Student: The target is a bacterial phosphohydrolase. Its sequence is: MKEPIFRDAVGRLENSIRRMQANDSSGHDWWHTWRVRNLATYIASKENADLLVVELAALLHDVSDWKFNIDEKAGFDNVKGLLVVNKLEKYTRPVISCIRNISFKGAGVPDKSGSIEAQCVQDADRLDAIGAIGIARTFAFGGHHNRTLFDPEAKPVMVTSFEQYKSQNSPTINHFYEKLFLLRDRLNTNTAKRIAANRHQYLEDFIKQFMDEWNGSDFIREPDH
The starting binder is: MDELDELQDSLGQYAKEQNGKNIAGIRMIADIAFDILAEDSDDPEAVEKSREEFSEYLDEIEQ

Co-folded model of the target and the binder:
């Protein structure tokens, strides 16, 4: 197939996704999808994965996400519909296979194995959840769902089932311990692990500064160090 | 025009494959696709006519 015809179809799919994600204030907007697509294709290029499948799966990964669909089947049907109307139907099976299990389902819930393409997309999505942008996204999501910032009397909870994870409504700071700090060690590809080092360090530095301010350490602390 | 005919064929095929299910999802995808096509079309009235015809089709199979 000629490359320009494929790029035109992807461009139309992009347009569809931008319209679906317009005005999202929860941190799952088009620009999140755009960053994940860029990361996933970079990782795929280093991991010798199918770039076409990875790009499409990255663009579509939030369409099927449990957080945005009442019915998981409806989410995958919509992924298929978007591929069909944009003349990308032949990618339906490998794309759905990529995105089926990329969501984090809880600290005590094991990740499912996937193809190298699925690993690239999952790693990219998880990388976007950490670091400076990931922090901003976490608080945007918490605010959208009426979560408090922090409650020192509410301890982080390691859930052992997906149903428990879906029902969590803990303060936003607890999400760092319940998910974000765990993501580095659950990455699949060596490429993603290398990128994660600085992003994970930034999470640690942020929490340390947050707690110093919460505890007043920055105004009662003596300058000996 | 070729793009409108191709969209109508694709939506028709997708709706048939859903066998009367996921009508809300089909409407959402169709409306987005028609909006995109209408913005670039030489004949936006033809696009809107096709949108209305597809919506009526969905109403019929939803019953």
């Amino acid at each position: 197939m000629k490359e320009p015809i494929f790029r035109d179809a992807v461009g139309r799919l992009e347009n569809s996704i931008r319209r679906m994600q317009a005005n999202d204030s929860s941190g799952h907007d088009w620009w999140h999808t755009w960053r994940v697509r860029n990361l996933a294709t970079y990782i795929a290029s280093k991991e010798n994965a199918d770039l076409l499948v990875v790009e499409l799966a990255a663009l579509l990964h939030d369409v099927s996400d449990w957080k945005f669909n009442i019915d998981e089947k409806a989410g995958f049907d919509n992924v298929k519909g978007l591929l069909v109307v944009n003349k990308l139907e032949k990618y339906t099976r490998p794309v759905i296979s990529c995105i089926r299990n990329i969501s984090f389902k809880g600290a005590g819930v094991p990740d499912k194995s996937g193809s190298i393409e699925a690993q690239c997309v999952q790693d990219a999505d998880r990388l976007d959840a950490i670091g400076a942008i990931g922090i901003a996204r976490t608080f945007a999501f918490g605010g959208h769902h009426n979560r408090t910032l922090f409650d020192p009397e509410a301890k982080p909870v390691m859930v052992t089932s997906f149903e428990q994870y879906k029902s969590q409504n803990s303060p936003t700071i607890n999400h760092f311990y319940e998910k974000l700090f765990l993501l580095r060690d659950r990455l699949n590809t060596n490429t993603a692990k290398r990128i994660a080092a600085n992003r994970h360090q930034y999470l640690e530095d942020f929490i340390k500064q947050f707690m110093d301010e919460w505890n007043g350490s920055d105004f009662i602390r003596e300058p000996d160090h | 025009m070729d793009e409108l005919d191709e969209l109508q064929d694709s939506l028709g095929q997708y709706a048939k494959e859903q066998n009367g299910k996921n009508i809300a999802g089909i409407r959402m995808i169709a409306d987005i696709a028609f909006d995109i096509l209408a913005e670039d079309s030489d004949d936006p009235e033809a696009v809107e006519k096709s949108r209305e015809e597809f919506s009526e089709y969905l109403d019929e199979i939803e019953q």
Every statement about binding here rests on structures and outcomes that are computed, not measured.

Student: Trial 1 puts serine in place of Gly25, in the binder's second helix. What does that do?

Tutor: The mutation is expected to reduce affinity, so the parent, meaning the best design so far, stays as it is. Gly25 has no side chain and makes only slight contact with the target's Asn78. Ser25 forms a hydrogen bond to that Asn78, but the binder's Asn22, which holds Asn78 in the parent, now bonds to the target's Asp77 instead. One plausible reading is that the new polar contact merely displaces an old one. The contacts alone don't fully account for the loss.

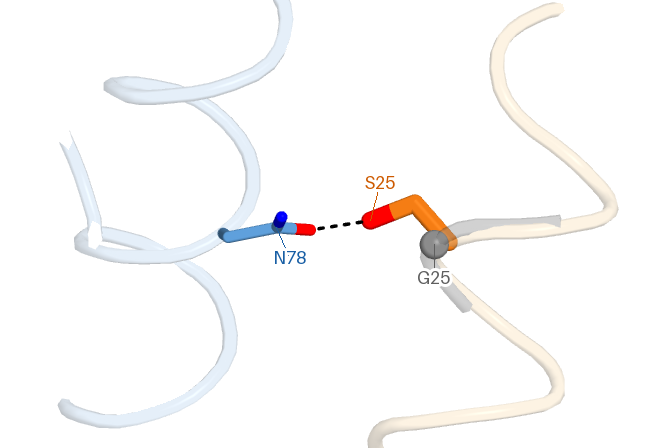
Serine in place of binder Gly25, with the old side chain in gray, the new one in orange and target Asn78 in blue. Each close-up shows one of several predicted models, with close polar atoms joined by dashes; the text counts only contacts that most of the models share.

Student: Trial 2 turns to the loop between the helices, with glycine in place of Asn22. How does it fare?

Tutor: Much worse: a large loss of affinity is predicted, and the parent is kept. In the parent, the side chain of Asn22 hydrogen-bonds to the target's Asn78. Glycine has no side chain to make that bond, and the model no longer settles on a reliable placement for the binder. The likely reason is the missing polar group, which the target's own polar Asn78 would otherwise pair with.

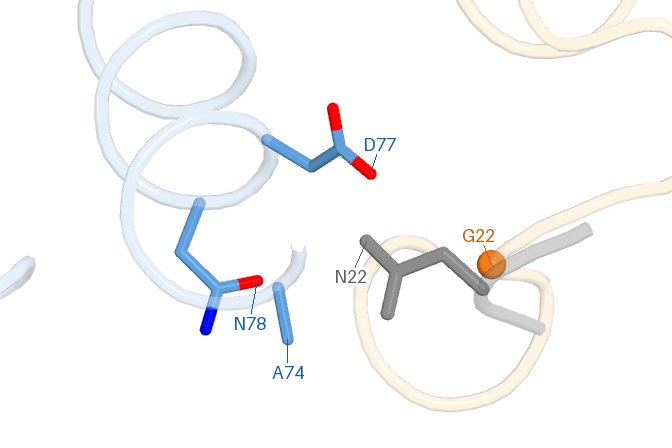
Glycine in place of binder Asn22, near target Ala74, Asp77 and Asn78.

Student: Trial 3 makes two mutations at once: isoleucine in place of Glu6 in the first helix, and valine in place of Ile29 in the second. What is the result?

Tutor: The pair is expected to reduce affinity severely, and neither mutation is carried forward. In the parent, Glu6 forms a salt bridge with the target's Lys87, while Ile29 packs against the target's Asn78, Gly81, Leu82 and Val85. Isoleucine has no charge to offer a lysine, and valine is smaller than isoleucine, so either change could plausibly hurt. The modelled complex is too uncertain to show new contacts, and the trial can't say which mutation matters more.

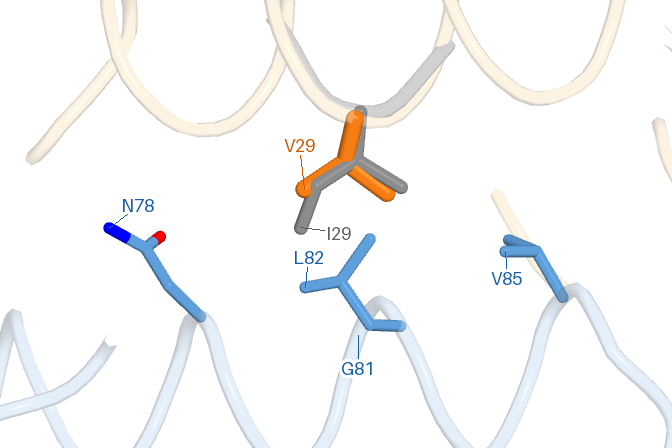
Valine in place of binder Ile29, near target Asn78, Gly81, Leu82 and Val85.

Student: Trial 4 returns to position 25, this time with glutamine in place of Gly25. Does a longer polar side chain change the picture?

Tutor: It is predicted to lower affinity by a wide margin, and the parent remains. Where glycine lies lightly against the target's Asn78, glutamine yields no dependable bound arrangement at all. Serine also loses at this position, though less heavily, so a fair inference is that there is little room here for a side chain, and less for a big one.

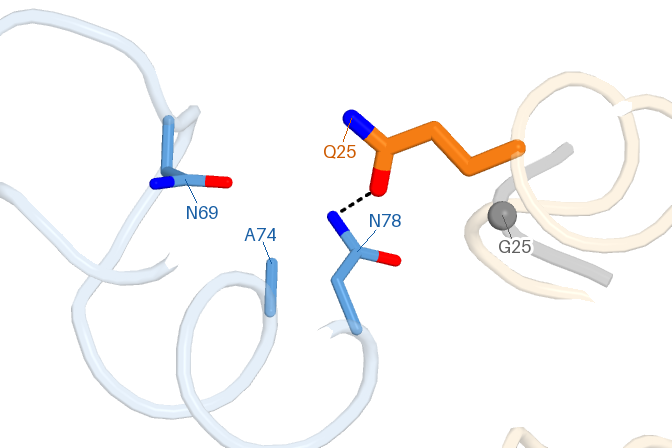
Glutamine in place of binder Gly25, near target Asn69, Ala74 and Asn78.

Student: In trial 5, serine takes the place of Leu11, in the first helix. What follows?

Tutor: A large drop in affinity is expected, and the parent is unchanged. Leu11 packs against the target's Val85, one greasy side chain against another. Serine is smaller and polar, so it probably can't replace that hydrophobic contact. The prediction gives no trustworthy position for the altered binder.

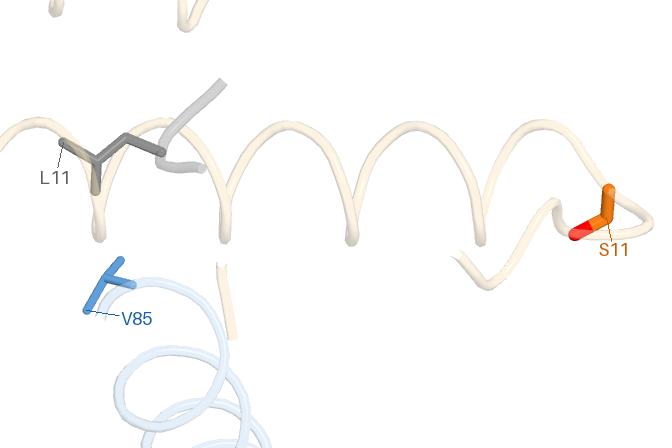
Serine in place of binder Leu11, laid onto the earlier design's pose, with target Val85.

Student: Trial 6 puts glutamine in place of Glu39, in the second helix. The two are close in size, so does the difference in charge count?

Tutor: It appears to. The mutation is expected to reduce affinity, and Glu39 stays in the parent. Its negative charge forms a salt bridge with the target's positively charged Arg19. Glutamine has nearly the same shape but is neutral, so the lost charge pairing is the natural suspect. No well-defined interface is predicted for the variant, so its own contacts can't be read.

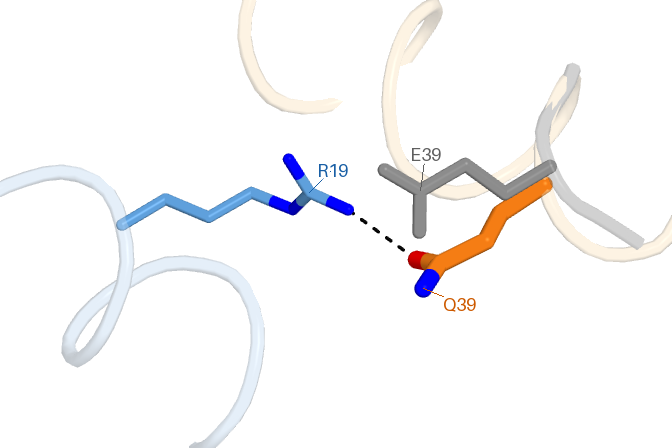
Glutamine in place of binder Glu39, with target Arg19.

Student: Trial 7 has histidine in place of Ile29, this time as the only mutation. What happens?

Tutor: Affinity is predicted to fall steeply, so the parent keeps its isoleucine. Ile29 touches the target's Asn78, Gly81, Leu82 and Val85, a patch with two clearly hydrophobic members. Histidine is more polar and differently shaped, which probably suits that patch poorly. The model finds no convincing way to seat this variant. Unlike trial 3, this result belongs to position 29 alone.

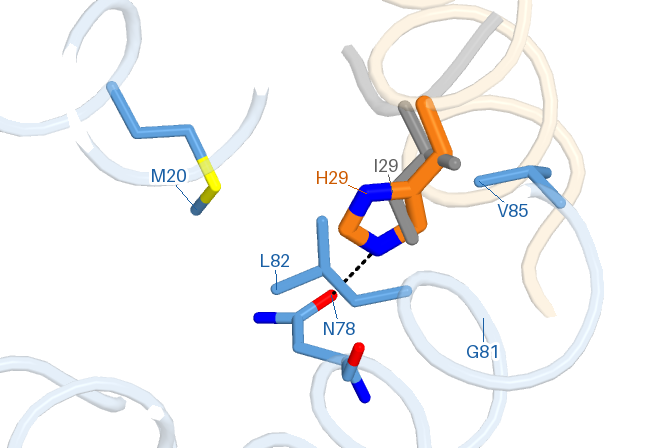
Histidine in place of binder Ile29, near target Met20, Asn78, Gly81, Leu82 and Val85.

Student: Trial 8 is serine in place of Ala33, further along the second helix. What is its effect?

Tutor: This mutation is expected to enhance affinity, and the design carrying Ser33 becomes the new parent. Ala33 has no lasting contact with the target, and Ser33 only grazes the target's Val85. The clearer difference lies elsewhere: the binder's Ser10, in the first helix, now packs against Val85. Why a change at 33 should bring that about isn't evident from the contacts, so the gain is better noted than explained.

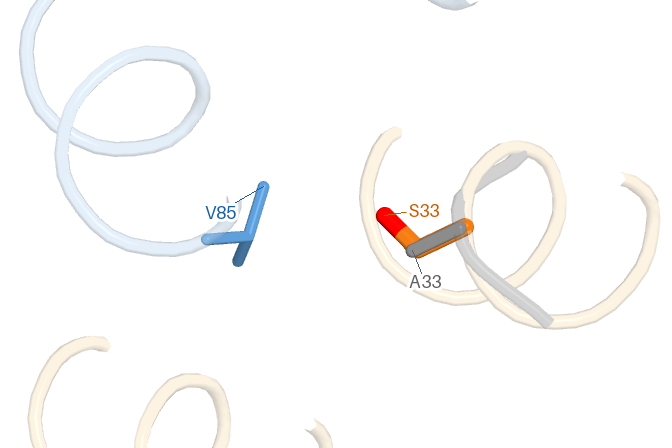
Serine in place of binder Ala33, with target Val85.

Student: Trial 9 combines glutamate in place of Lys21, in the loop, with leucine in place of Ile36, in the second helix. How does the pair do?

Tutor: The two together are predicted to improve affinity, and both pass into the new parent. Lys21 has no steady partner on the target, whereas Glu21 forms a salt bridge with the target's Lys73, as opposite charges can. Ile36 packs on the target's Asn15, Ser16 and Arg19; Leu36 keeps the first two and loses Arg19. Meanwhile the binder's Asp35 gains a salt bridge with Arg19, and its Leu7 loses its packing on Val85. The added charge pairs may explain the gain, but the trial doesn't separate the two mutations.

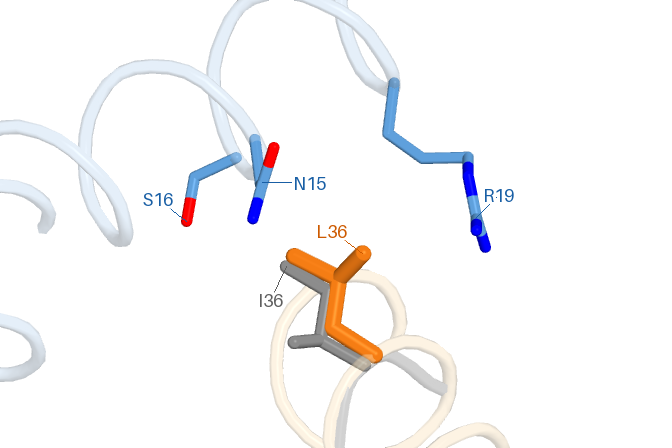
Leucine in place of binder Ile36, near target Asn15, Ser16 and Arg19.

Student: Trial 10 is another pair: arginine in place of Glu17, in the first helix, and leucine in place of Glu21, the loop residue from trial 9. Where does that lead?

Tutor: The pair is expected to weaken binding, so the parent retains both glutamates. Glu17 has a salt bridge with the target's Lys80; Arg17 exchanges it for one with the target's Glu89. Glu21 loses its salt bridge with Lys73, which the uncharged Leu21 just brushes. The binder's Leu7 gains packing on Val85 and its Asn22 on Ala74, while Ser10 loses its contact with Val84. The lost charge pair at 21 is a possible cause, but the share owed to each mutation is unknown.

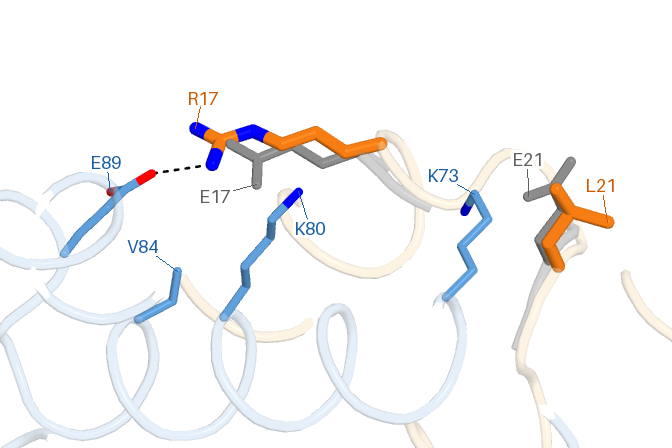
Arginine in place of binder Glu17 and leucine in place of binder Glu21, near target Lys73, Lys80, Val84 and Glu89.

Student: Trial 11 goes back to position 11, with asparagine in place of Leu11. Does a larger polar residue than serine behave differently?

Tutor: No, affinity is again predicted to drop heavily, and the parent is retained. The packing of Leu11 on the target's Val85 is once more what is at stake, and the model offers no credible pose to replace it. Asparagine is closer to leucine in size than serine is, so the shared fault of the two is more likely their polarity.

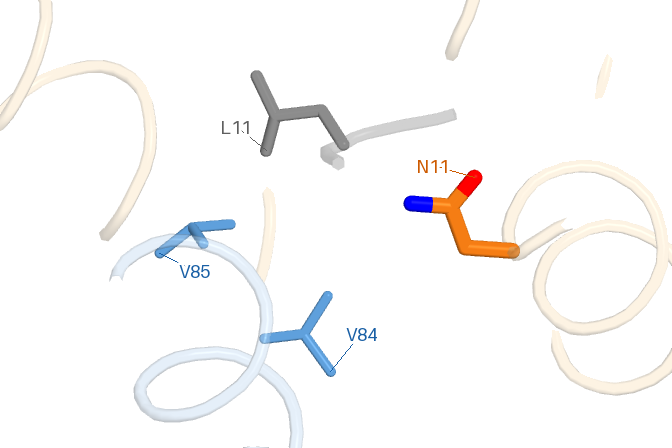
Asparagine in place of binder Leu11, laid onto the earlier design's pose, with target Val84 and Val85.

Student: Trial 12 puts tryptophan in place of Glu17 and arginine in place of Asn22. What does the prediction say?

Tutor: It points to a very large loss of affinity, and the parent stands. Glu17 gives up its negative charge, and with it the salt bridge to the target's Lys80; Asn22 gives up its hydrogen bond to the target's Asn78. Both replacements are also much bulkier. Since the binder's placement becomes unreliable, nothing shows where the new side chains would go. Trial 2 already indicates that losing Asn22 can be costly alone, but how much Trp17 adds remains open.

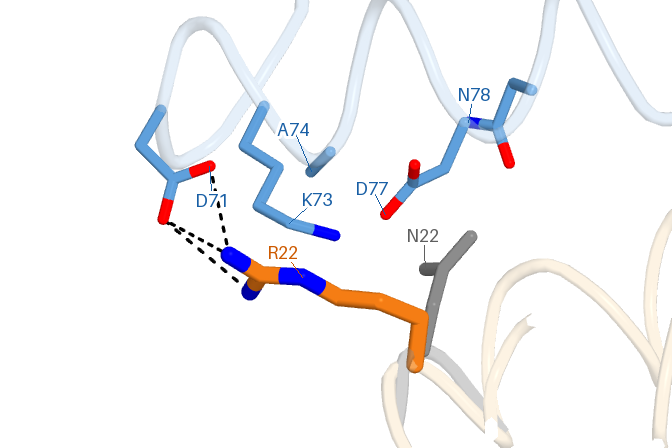
Arginine in place of binder Asn22, near target Asp71, Lys73, Ala74, Asp77 and Asn78.

Student: Trial 13 revisits position 6, with serine in place of Glu6. Is the charge needed there?

Tutor: Apparently not strictly. Affinity is expected to stay about the same, and without an improvement the parent keeps Glu6. The salt bridge between Glu6 and the target's Lys87 gives way to a hydrogen bond between Ser6 and the same lysine. A small polar group seems able to stand in for the acid here.

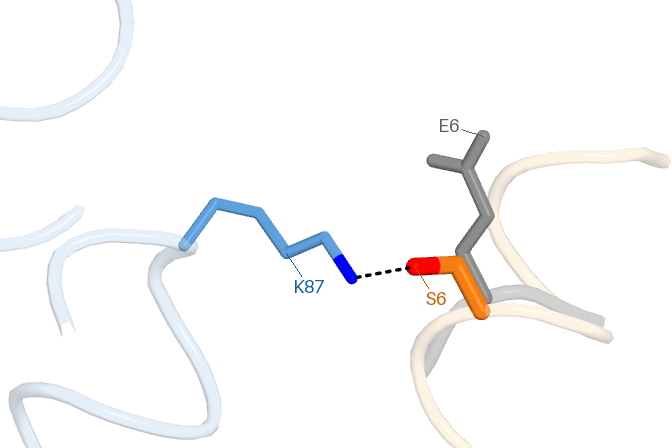
Serine in place of binder Glu6, with target Lys87.

Student: And trial 14, with arginine in place of Glu6?

Tutor: That one is predicted to cost affinity, so Glu6 remains in the parent. Arg6 has no steady contact with the target, and the salt bridge to Lys87 is gone. Arginine and lysine are both positively charged, so repulsion is a reasonable explanation, and one that fits with neutral serine being tolerated.

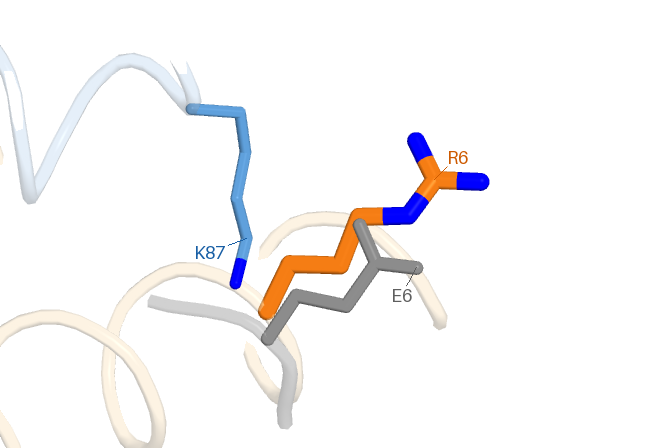
Arginine in place of binder Glu6, with target Lys87.

Student: Trial 15 sets glutamate in place of Asp35, in the second helix. The charge is the same and the side chain slightly longer. Does the length matter?

Tutor: Hardly, it seems: no real change in affinity is expected, and the parent keeps Asp35. Either acid forms a salt bridge with the target's Arg19. The common negative charge probably matters more than the small difference in length.

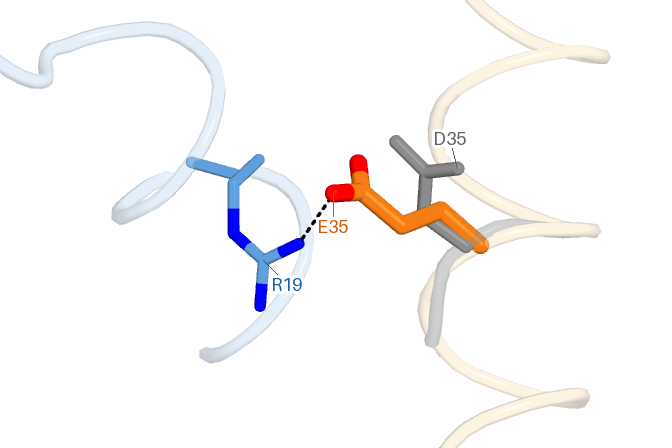
Glutamate in place of binder Asp35, with target Arg19.

Student: Trial 16 places phenylalanine in place of Tyr14, in the first helix, which removes only a hydroxyl group. What comes of it?

Tutor: Affinity is expected to rise, and Phe14 enters the parent. The side chain of Tyr14 hydrogen-bonds to the backbone of the target's Asp77 and packs on Gly81. Phe14 can't make that bond, but its ring packs on both Asp77 and Gly81. Elsewhere, the binder's Leu7 packs on Val85 again and its Met28 gains contact with the target's Trp66, while Glu21 loses its salt bridge with Lys73. The added hydrophobic packing may outweigh the lost polar contacts.

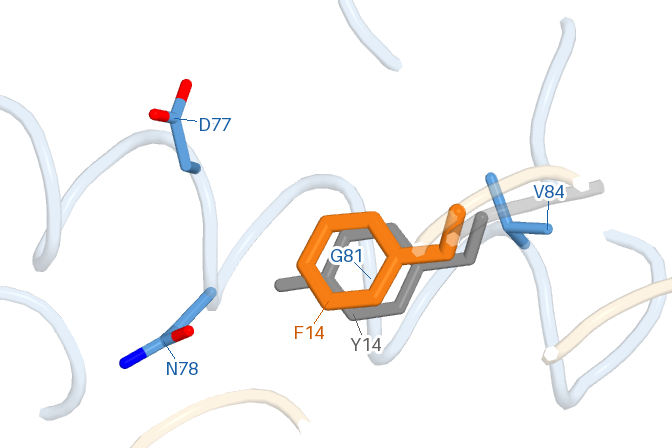
Phenylalanine in place of binder Tyr14, near target Asp77, Asn78, Gly81 and Val84.

Student: Which design stands as the best overall?

Tutor: The one from trial 16, which carries Glu21, Ser33, Leu36 and Phe14. Its affinity is predicted to be far better than the starting binder's, and its modelled interface is a confident one.
The final sequence is: MDELDELQDSLGQFAKEQNGENIAGIRMIADISFDLLAEDSDDPEAVEKSREEFSEYLDEIEQ

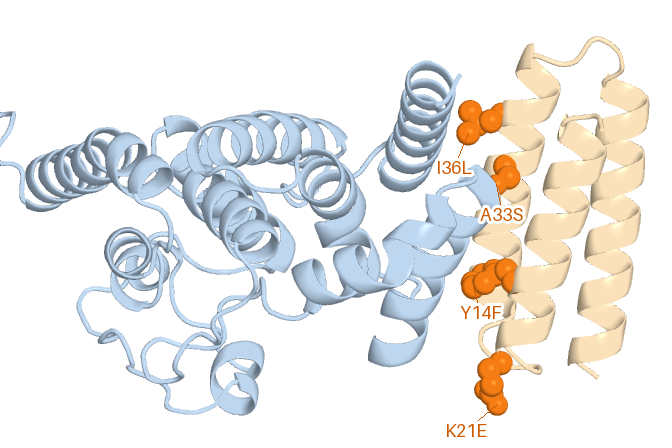
The whole final complex, with the target in pale blue, the binder in pale orange and the side chains that differ from the start as orange spheres.

Student: So what does this target want from a binder?

Tutor: The predictions favor a hydrophobic center with charged and polar contacts around it. At the center, Leu11 faces the target's Val85, and both polar replacements fail badly. Ile29 covers Asn78, Gly81, Leu82 and Val85; histidine fails there, and valine fails in company with a change at position 6. Position 14 wants an aromatic ring, with phenylalanine favored over tyrosine. Leucine serves at 36, though it arrived together with Glu21.

Around that center, the charges should oppose the target's. Arg19 favors acids at 35 and 39: either aspartate or glutamate works at 35, while neutral glutamine loses at 39. Lys87 accepts glutamate or serine at 6, but not arginine. Glu17 pairs with Lys80, and both pairs of mutations that replace it lose, though neither isolates it. Glu21 is less certain, since its salt bridge is absent from the final design.

In the loop, Asn22 should stay to bond with Asn78. Gly25 is best left without a side chain, as even serine costs affinity. Ser33 helps for reasons the contacts leave unclear. Ile32 and Met28 also pack on the target, but no trial tests them. What to avoid, then, is polar residues against Val85, positive charge beside Lys87, and bulk at position 25.